A nanobody against PglB, one mutation at a time

The target is PglB from Lachnospiraceae, in a sequence that may represent one domain of the protein. The site is mostly loop, with small contributions from strands and a helix. The binder is a nanobody, a single antibody domain with binding loops called CDR1, CDR2 and CDR3.

Target sequence: MERLLILGAGQYGTVAKETAEAMGIFDEINFLDDSSENAVGKIEDIEKLDYSAAFVAIGNPDVRERLSVLIGDRKLATLIHPKALVMPSAVIGAGSIVEAGAIVCSNVTIGRATIVMSNAVVGHDAKVGNYCQLKYSSSIGERTKIPDKTKVECNVVWSE

Starting nanobody: QVQLQESGGGLVQAGGSLRLSCAASGRTSGLYSTAWFRQTPGKEREFVAAIFWAGDITLYADSVKGRLTISRGNAKNTVSLQMNVLKPDDTAVYYCAAKVRTPFGLKIYWGQGTQVTVSS

Modelled complex:
């Protein structure tokens, strides 16, 4: 039984849930949230629940880091949409999401709990840090290093 | 767990053709991509071609562009590599590799390999 918990039932929680549904590998997908009626419990209750994997659907990188550390790498879900293009040699860090239409090129490393939004392109041999957010249609140049907790805005080209 | 079975290797003269096949069995839900790699003794394993199951997007190494074609095979969960105008430099063991989505990322599975030998 593959049970996914999504921490955060806000707008990005819906994006994460739809990505996980498209993956077709989870038997149950539920939210944890401190205020949403759509949640099965509060985020603080996670240690009391039976689950296979958890994903932190929270934009704030400091909060995402804290919750990711609490969950631990062994249970952090990595969500890769079927229509994302992740090249054979690329490595995606624990807790990250790669949305539909994103492209992660050859020899790229994506750090822990990093969000790669739709139509973002990460050029070959780039190294993207932990807890980053590469927003819609952003482009990371080849061999470029992106520091931890960086937000690259929509349509921005970031290169060395 | 996913098992991959390659077939179609063999001996062929330069300029000839072969068709390799890779059949995936077992827990194939979440099948994300299938690729071919090749390896000659003493060298690192080299990417040849890949197909992504969503949308049938294909990729090729520069060394094989225009001569090799990756496509879905006729059987379920099968991928074919059509190899034309073969050269002695194409001699290698060809490995099928499949990436499958898991809750924790993509897991790669390898076949046992099939020998392709191209004589001058």
């Amino acid at each position: 039984m593959e049970r996914l918990l999504i921490l955060g039932a806000g707008q990005y929680g819906t994006v994460a849930k739809e990505t996980a549904e498209a993956m077709g590998i989870f038997d149950e997908i539920n939210f944890l949230d401190d205020s949403s009626e759509n949640a099965v419990g509060k985020i603080e209750d996670i240690e009391k629940l039976d689950y296979s994997a958890a994903f932190v659907a929270i934009g704030n990188p400091d909060v995402r880091e804290r919750l990711s550390v609490l969950i631990g790498d062994r249970k952090l879900a990595t969500l890769i949409h079927p229509k994302a293009l992740v090249m054979p040699s690329a490595v995606i860090g624990a807790g990250s999401i790669v949305e539909a239409g994103a492209i992660v090129c050859s020899n790229v490393t994506i750090g822990r709990a990093t969000i790669v939004m739709s139509n973002a392109v990460v050029g070959h041999d780039a190294k993207v840090g932990n807890y980053c957010q590469l927003k819609y249609s952003s482009s990371i140049g080849e061999r470029t290093k992106i520091p931890d907790k960086t937000k690259v805005e929509c349509n921005v080209v970031w290169s060395e | 767990q996913v098992q991959l079975q390659e077939s179609g290797g063999g001996l062929v003269q330069a300029g000839g053709s072969l068709r390799l096949s890779c059949a995936a069995s077992g827990r194939t839900s979440g099948l994300y991509s299938t690729a071919w790699f090749r390896q000659t003794p003493g060298k690192e394993r080299e990417f040849v071609a890949a197909i992504f199951w969503a949308g049938d997007i294909t990729l090729y190494a520069d060394s094989v562009k225009g001569r090799l074609t990756i496509s879905r095979g006729n059987a379920k969960n099968t991928v074919s590599l059509q190899m034309n105008v073969l050269k002695p430099d194409d001699t290698a063991v060809y490995y099928c590799a499949a990436k499958v989505r898991t809750p924790f990322g993509l897991k790669i599975y390898w076949g046992q390999g099939t020998q392709v030998t191209v004589s001058s």

Residues are numbered sequentially along each chain, without an antibody numbering scheme. All structures and outcomes here are computed predictions, and real binding may differ.

The site centers on the target's stretch from Arg74 to Pro88, with Met23, Ile25, Phe26 and Ala53 nearby. In the starting model, the nanobody's CDR1 and CDR2 meet the later part of that stretch, while CDR3 spans the site. Each round mutates one nanobody residue in the running best, which is initially the starting design.

Round 1 changes tyrosine 32 to leucine, in CDR1, and the prediction is a large loss in affinity. The tyrosine lies against the target's Ile80, Pro82, Ala84 and Val86, and hydrogen bonds to the backbone of Ala84 and Val86. With leucine, the model cannot place the nanobody reliably, so there are no new contacts to inspect. Leucine is hydrophobic but shorter and not flat, and probably cannot stand in for the ring. Tyrosine stays.

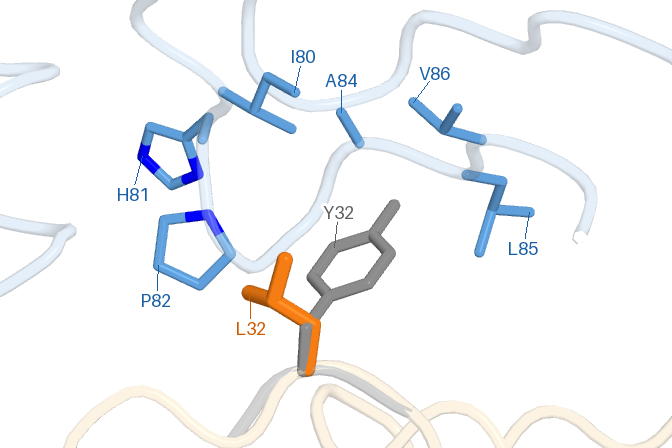
Tyrosine 32 to leucine, laid onto the earlier design's pose near target Ile80, Pro82, Ala84 and Val86, with the old side chain gray, the new one orange and target residues blue. Each close-up shows one of several predicted models, with close polar atoms joined by dashes; the description keeps to bonds found in a majority of the models.

Round 2 changes arginine 101 to threonine, in CDR3, and the variant is predicted to associate far more readily than the running best. Arginine touches the target's Met23 and Pro82 and hydrogen bonds to the Met23 backbone. Threonine keeps only the packing against Met23, and the nanobody's Leu106 also loses touch with target Val86. The contacts alone do not explain the gain. One possibility is that a long, charged side chain is costly to immobilize and strip of water beside this nonpolar patch. Thr101 is carried forward.

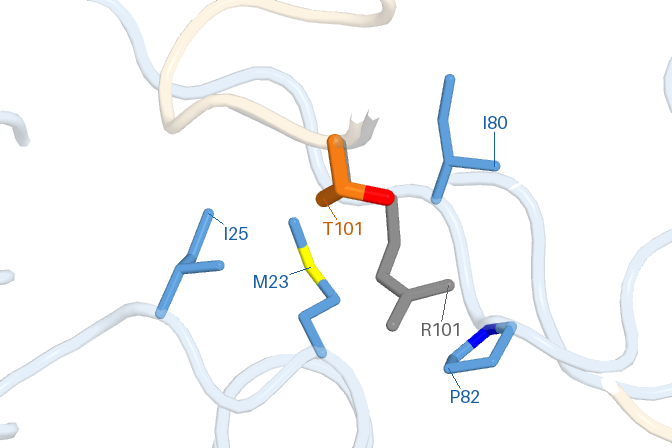
Arginine 101 to threonine, with target Met23, Ile25, Ile80 and Pro82.

Round 3 changes phenylalanine 104 to proline, in CDR3, and per the model, binding moves sharply downward from the running best. The phenylalanine rests on the target's Ala53, Lys75 and Leu76, whereas the proline variant has no dependable pose. Proline offers little reach, restricts the backbone and lacks an amide hydrogen, so it may both vacate this patch and distort the loop. The mutation is dropped.

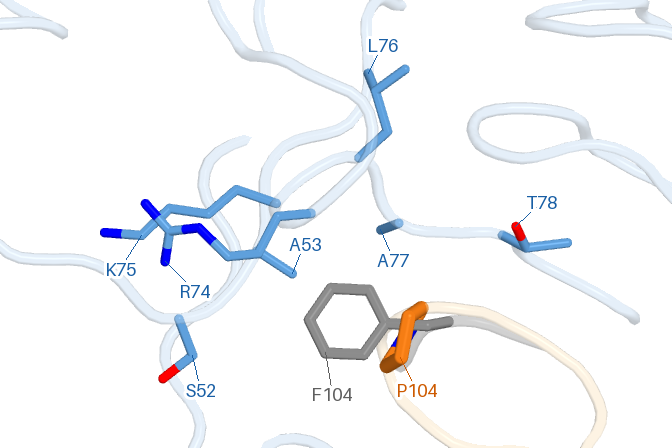
Phenylalanine 104 to proline, with target Ala53, Lys75, Leu76 and Thr78.

Round 4 tries tyrosine 32 to leucine again, now alongside Thr101, and the predicted hold on the target is far looser than that of the running best. Here the tyrosine contacts target Ile80 and Pro82 and still bonds to the backbone of Ala84 and Val86. Leucine again leaves the placement uncertain. The improvement in CDR3 apparently cannot make up for this change in CDR1, and tyrosine remains.

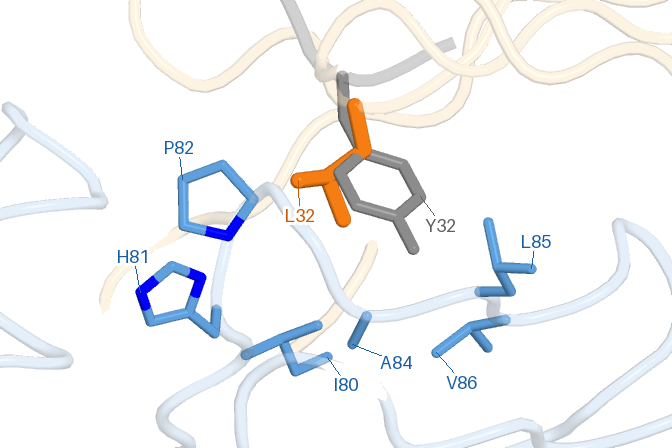
Tyrosine 32 to leucine, with target Ile80, Pro82, Ala84 and Val86.

Round 5 changes lysine 99 to glutamine, in CDR3, for a large predicted gain in affinity. Lysine hydrogen bonds to the backbone of target Pro88. Glutamine bonds to the backbone of Val86 instead and packs against Pro88. Its neighbors adjust too: the nanobody's Tyr32 regains contact with Val86, framework Phe37 meets Pro88, and framework Phe47 shifts from Pro88 to Met87. A shorter, neutral amide can satisfy a backbone group without burying a charge, which plausibly lets this target loop settle closer. Gln99 joins Thr101 in the running best.

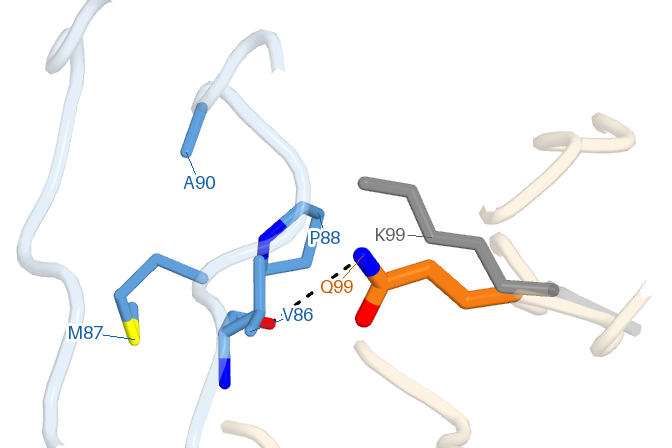
Lysine 99 to glutamine, with target Val86, Met87 and Pro88.

Round 6 changes leucine 106 to valine, in CDR3, and the variant is expected to associate less readily than the running best. In the current design, the leucine bridges target Ile80 and Val86. Valine, one carbon shorter, reaches only Ile80, and the nanobody's Thr101 loses its contacts with target Met23 and Ile25. Leucine's length seems to fill a hydrophobic gap and help seat the rest of the loop, so it is kept.

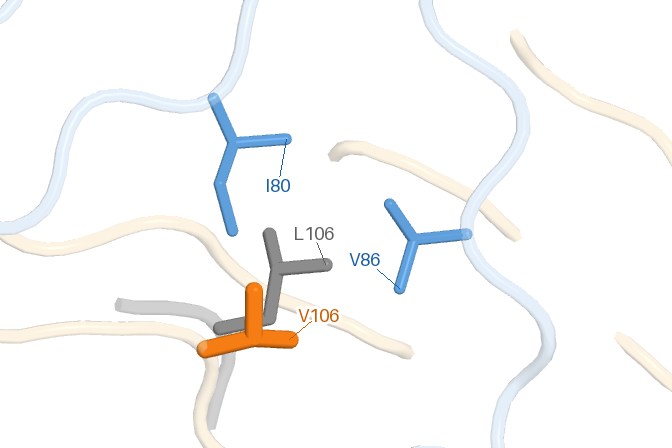
Leucine 106 to valine, with target Ile80 and Val86.

Round 7 changes phenylalanine 104 to methionine, and modelled binding moves neither up nor down to any clear degree. Methionine keeps the contacts with target Ala53 and Lys75, trades Leu76 for Arg74, and uses its own backbone to hydrogen bond with Thr78. An aromatic ring therefore looks optional here. A flexible, nonpolar chain can lie along the carbon portions of lysine and arginine, apparently to similar effect. Without a gain, Phe104 stays.

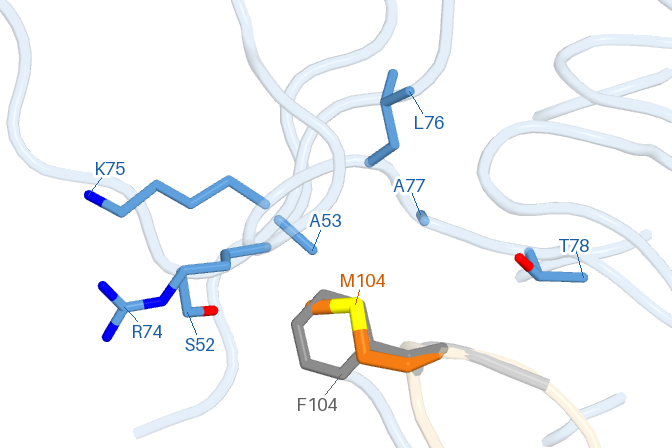
Phenylalanine 104 to methionine, with target Ala53, Arg74, Lys75, Leu76 and Thr78.

Round 8 changes tyrosine 32 to asparagine, and against the running best, the computed hold on the target is much looser. Tyrosine's packing on target Ile80, Pro82 and Val86 shrinks to a glancing touch on Pro82, and its hydrogen bonds disappear. The nanobody's Thr101 also slips off target Ile25. Asparagine can form hydrogen bonds, but it is probably too small and polar to cover this hydrophobic surface. The running best is unchanged.

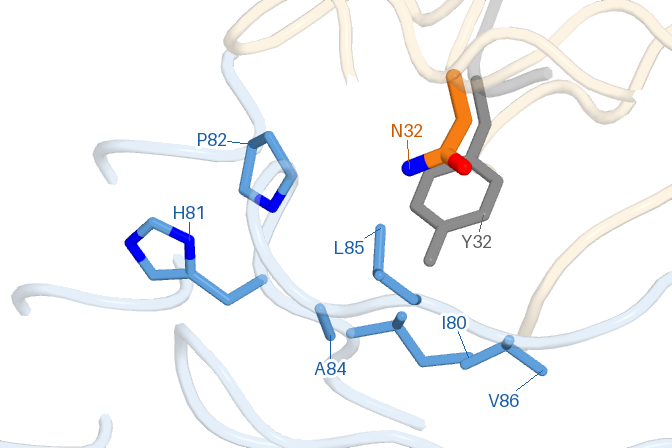
Tyrosine 32 to asparagine, with target Ile80, Pro82, Ala84 and Val86.

Round 9 changes phenylalanine 52 to leucine, in CDR2, with a predicted loss in affinity. Phenylalanine spans target Leu85 and Val86, while leucine meets only Leu85. The nanobody's Ile57 loses its own contact with Leu85 as well. The broad ring likely supports a small hydrophobic cluster that leucine cannot complete, and Phe52 is retained.

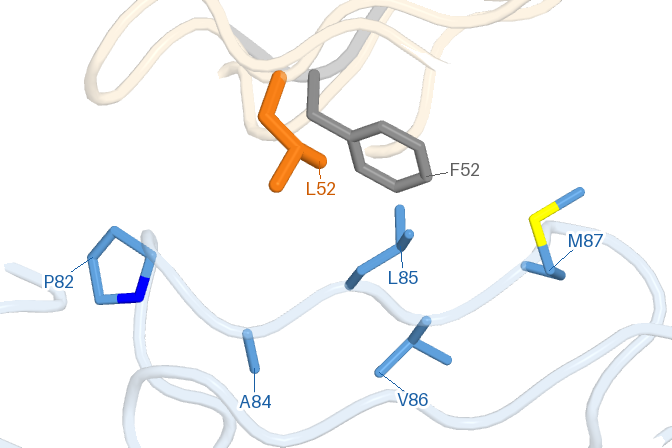
Phenylalanine 52 to leucine, with target Leu85, Val86 and Met87.

Round 10 changes leucine 59 to alanine, in CDR2, and the variant is predicted to associate about as readily as the running best. The leucine only grazes target Met87. Alanine, though smaller, packs against it, and the nanobody's Phe52 now reaches Met87 too. The flexible methionine may simply adapt to the space available. These added contacts bring no clear benefit, so Leu59 stays.

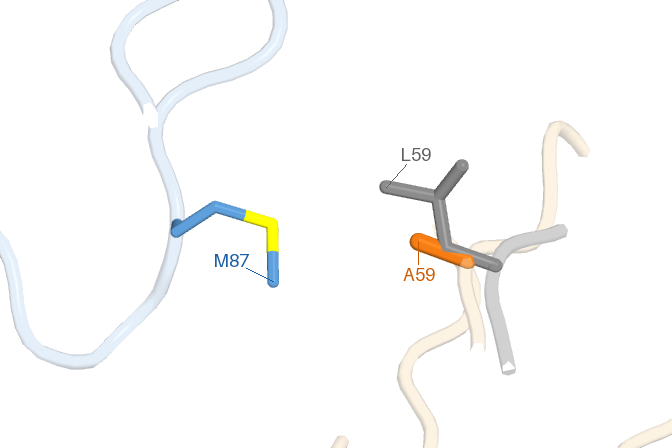
Leucine 59 to alanine, with target Met87.

Round 11 changes tyrosine 32 to methionine, and per the model, binding falls well below the running best. Methionine touches target Ile80, Pro82 and Ala84, but loses Val86 and the hydrogen bonds. The interface also rearranges. Nanobody Ser29 gains a bond to the backbone of target Gly24, and nanobody Phe52 reaches Met87, while the nanobody's Phe37, Phe47 and Ala54 lose target Pro88, Met87 and Pro82, respectively. A flexible chain seems unable to brace this region as a rigid ring does, and the mutation is dropped.

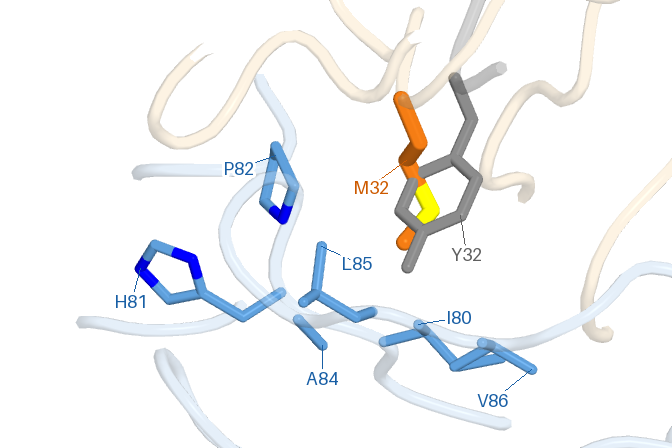
Tyrosine 32 to methionine, with target Ile80, Pro82, Ala84 and Val86.

Round 12 changes glutamine 99 to glycine, and the expected hold on the target is looser than that of the running best. With no side chain, the position gives up its bond to the target's Val86 backbone and its packing on Pro88, leaving no lasting contact. Nanobody Thr101 also lets go of target Met23 and Ile25. This suggests that glutamine does more than remove lysine's charge, though glycine's flexibility could also unsettle CDR3. Gln99 remains.

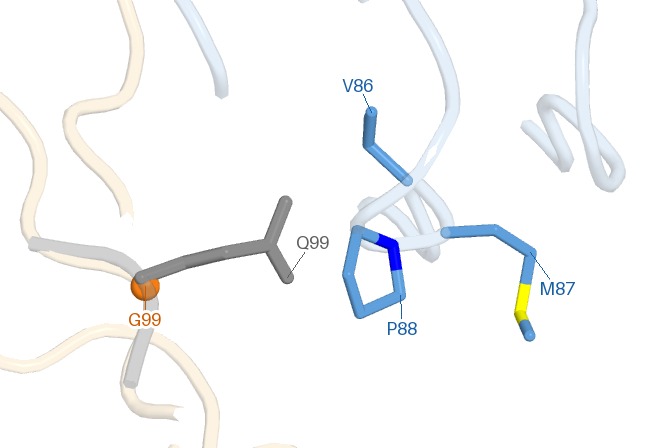
Glutamine 99 to glycine, with target Val86, Met87 and Pro88.

Round 13 changes alanine 54 to valine, in CDR2, with essentially no predicted change in affinity. Both residues sit against target Pro82 and Lys83. There appears to be room for valine's extra methyl groups, but they find no new partner. Alanine is kept.

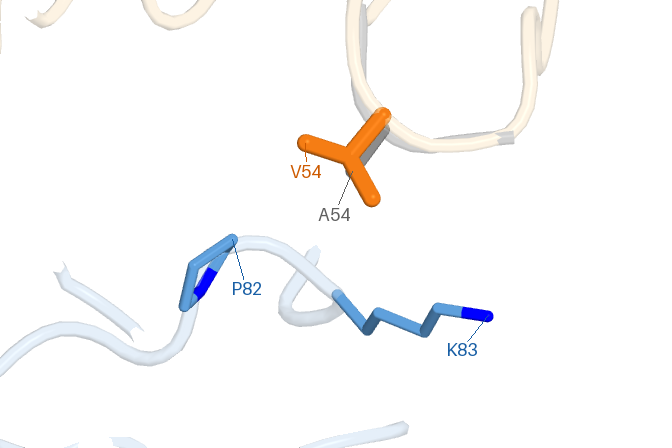
Alanine 54 to valine, with target Pro82 and Lys83.

Round 14 changes proline 103 to alanine, in CDR3, and the variant is modelled to associate about as readily as the running best. Proline contacts target Ile25 and Phe26 and makes a backbone-to-backbone hydrogen bond with Thr78. Alanine loses Ile25 but preserves the rest. The loop apparently holds its place without proline's rigidity, and the backbone bond needs no particular side chain. Pro103 stays.

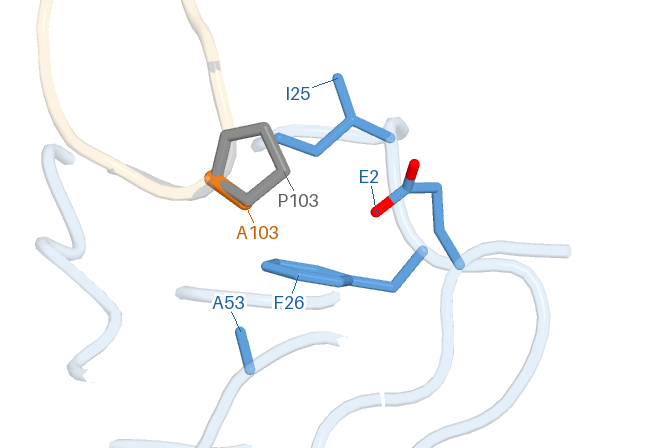
Proline 103 to alanine, with target Ile25 and Phe26.

Round 15 changes tyrosine 32 to phenylalanine, and computed binding stays roughly level with the running best. Removing the hydroxyl eliminates the hydrogen bonds to the target's Ala84 and Val86 backbone, yet the ring still covers Ile80, Pro82 and Val86. Set beside leucine, asparagine and methionine, this comparison points to the aromatic ring as the important feature. The hydroxyl's bonds may only repay the cost of taking it out of water. Tyr32 is retained.

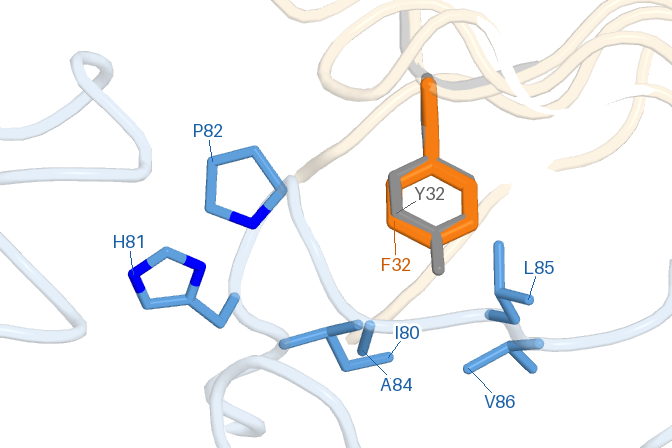
Tyrosine 32 to phenylalanine, with target Ile80, Pro82, Ala84 and Val86.

Round 16 changes phenylalanine 104 to tyrosine, and the predicted hold is neither clearly firmer nor looser than that of the running best. Tyrosine keeps target Ala53 and Lys75, loses Leu76, and hydrogen bonds to the Ser52 backbone, while its own backbone bonds to Thr78. The polar gains may merely offset the lost packing. As with methionine, a different large side chain is accommodated, and Phe104 stays.

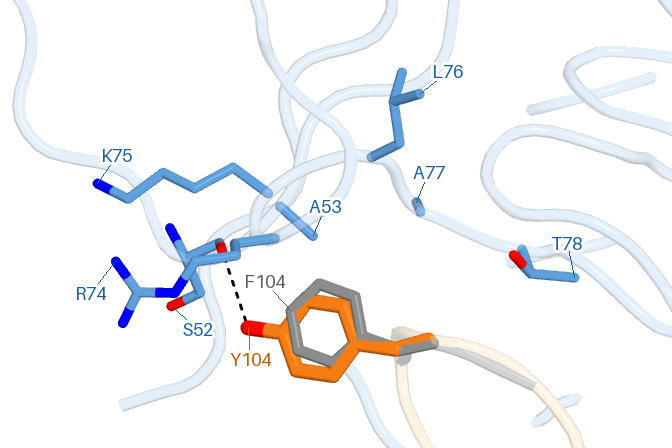
Phenylalanine 104 to tyrosine, with target Ser52, Ala53, Lys75, Leu76 and Thr78.

Round 17 changes proline 103 to serine, with no appreciable change in predicted affinity. Serine gives up target Ile25, keeps Phe26 and the backbone bond with Thr78, and adds a hydrogen bond to Glu2. Water competes for such polar partners, which may explain why the new bond brings no net advantage. The mutation is not carried forward.

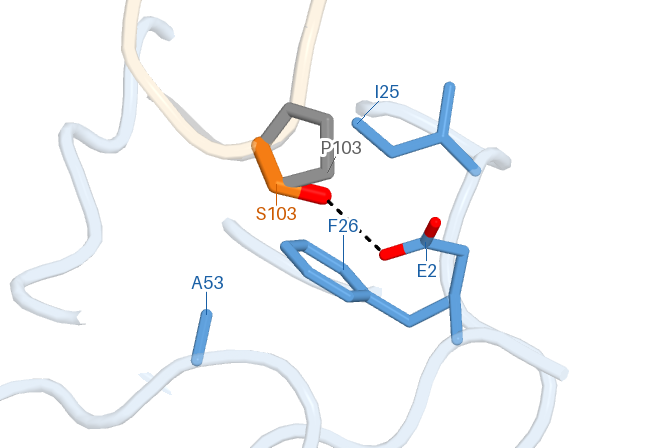
Proline 103 to serine, with target Glu2, Ile25 and Phe26.

The overall best design carries arginine 101 to threonine and lysine 99 to glutamine. It is predicted to bind far better than the starting nanobody, and the model is confident in its interface.

Final nanobody: QVQLQESGGGLVQAGGSLRLSCAASGRTSGLYSTAWFRQTPGKEREFVAAIFWAGDITLYADSVKGRLTISRGNAKNTVSLQMNVLKPDDTAVYYCAAQVTTPFGLKIYWGQGTQVTVSS

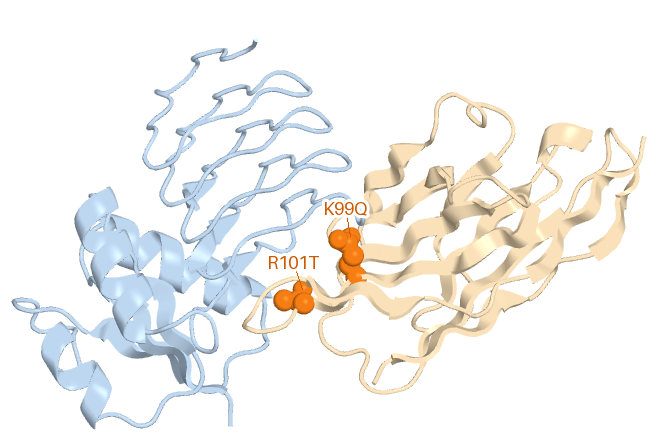
The whole final complex, with the target pale blue, the nanobody pale orange and the side chains that differ from the start, Gln99 and Thr101, as orange spheres.

The predictions favor a binder that covers the target's hydrophobic stretch from Ile80 to Pro88 with well-fitted side chains. Nanobody position 32 needs an aromatic ring, either tyrosine or phenylalanine. Phe52 against target Leu85 and Val86, and Leu106 across target Ile80 and Val86, both do better than the smaller residues tried. In CDR3, the model prefers neutral residues to the original positive ones: glutamine at 99, reaching the target's Val86 backbone, and compact threonine at 101, beside target Met23 and Ile25.

Position 104 accepts phenylalanine, tyrosine or methionine against target Ala53 and Lys75, while positions 54, 59 and 103 tolerate the modest substitutions tried. The predictions argue against a nonaromatic residue at 32, proline at 104, lysine or glycine at 99, arginine at 101, and trimming the side chains at 52 and 106. They also give little reason to add a hydrogen bond for its own sake, since the new bonds at 103 and 104 leave expected binding about where it was.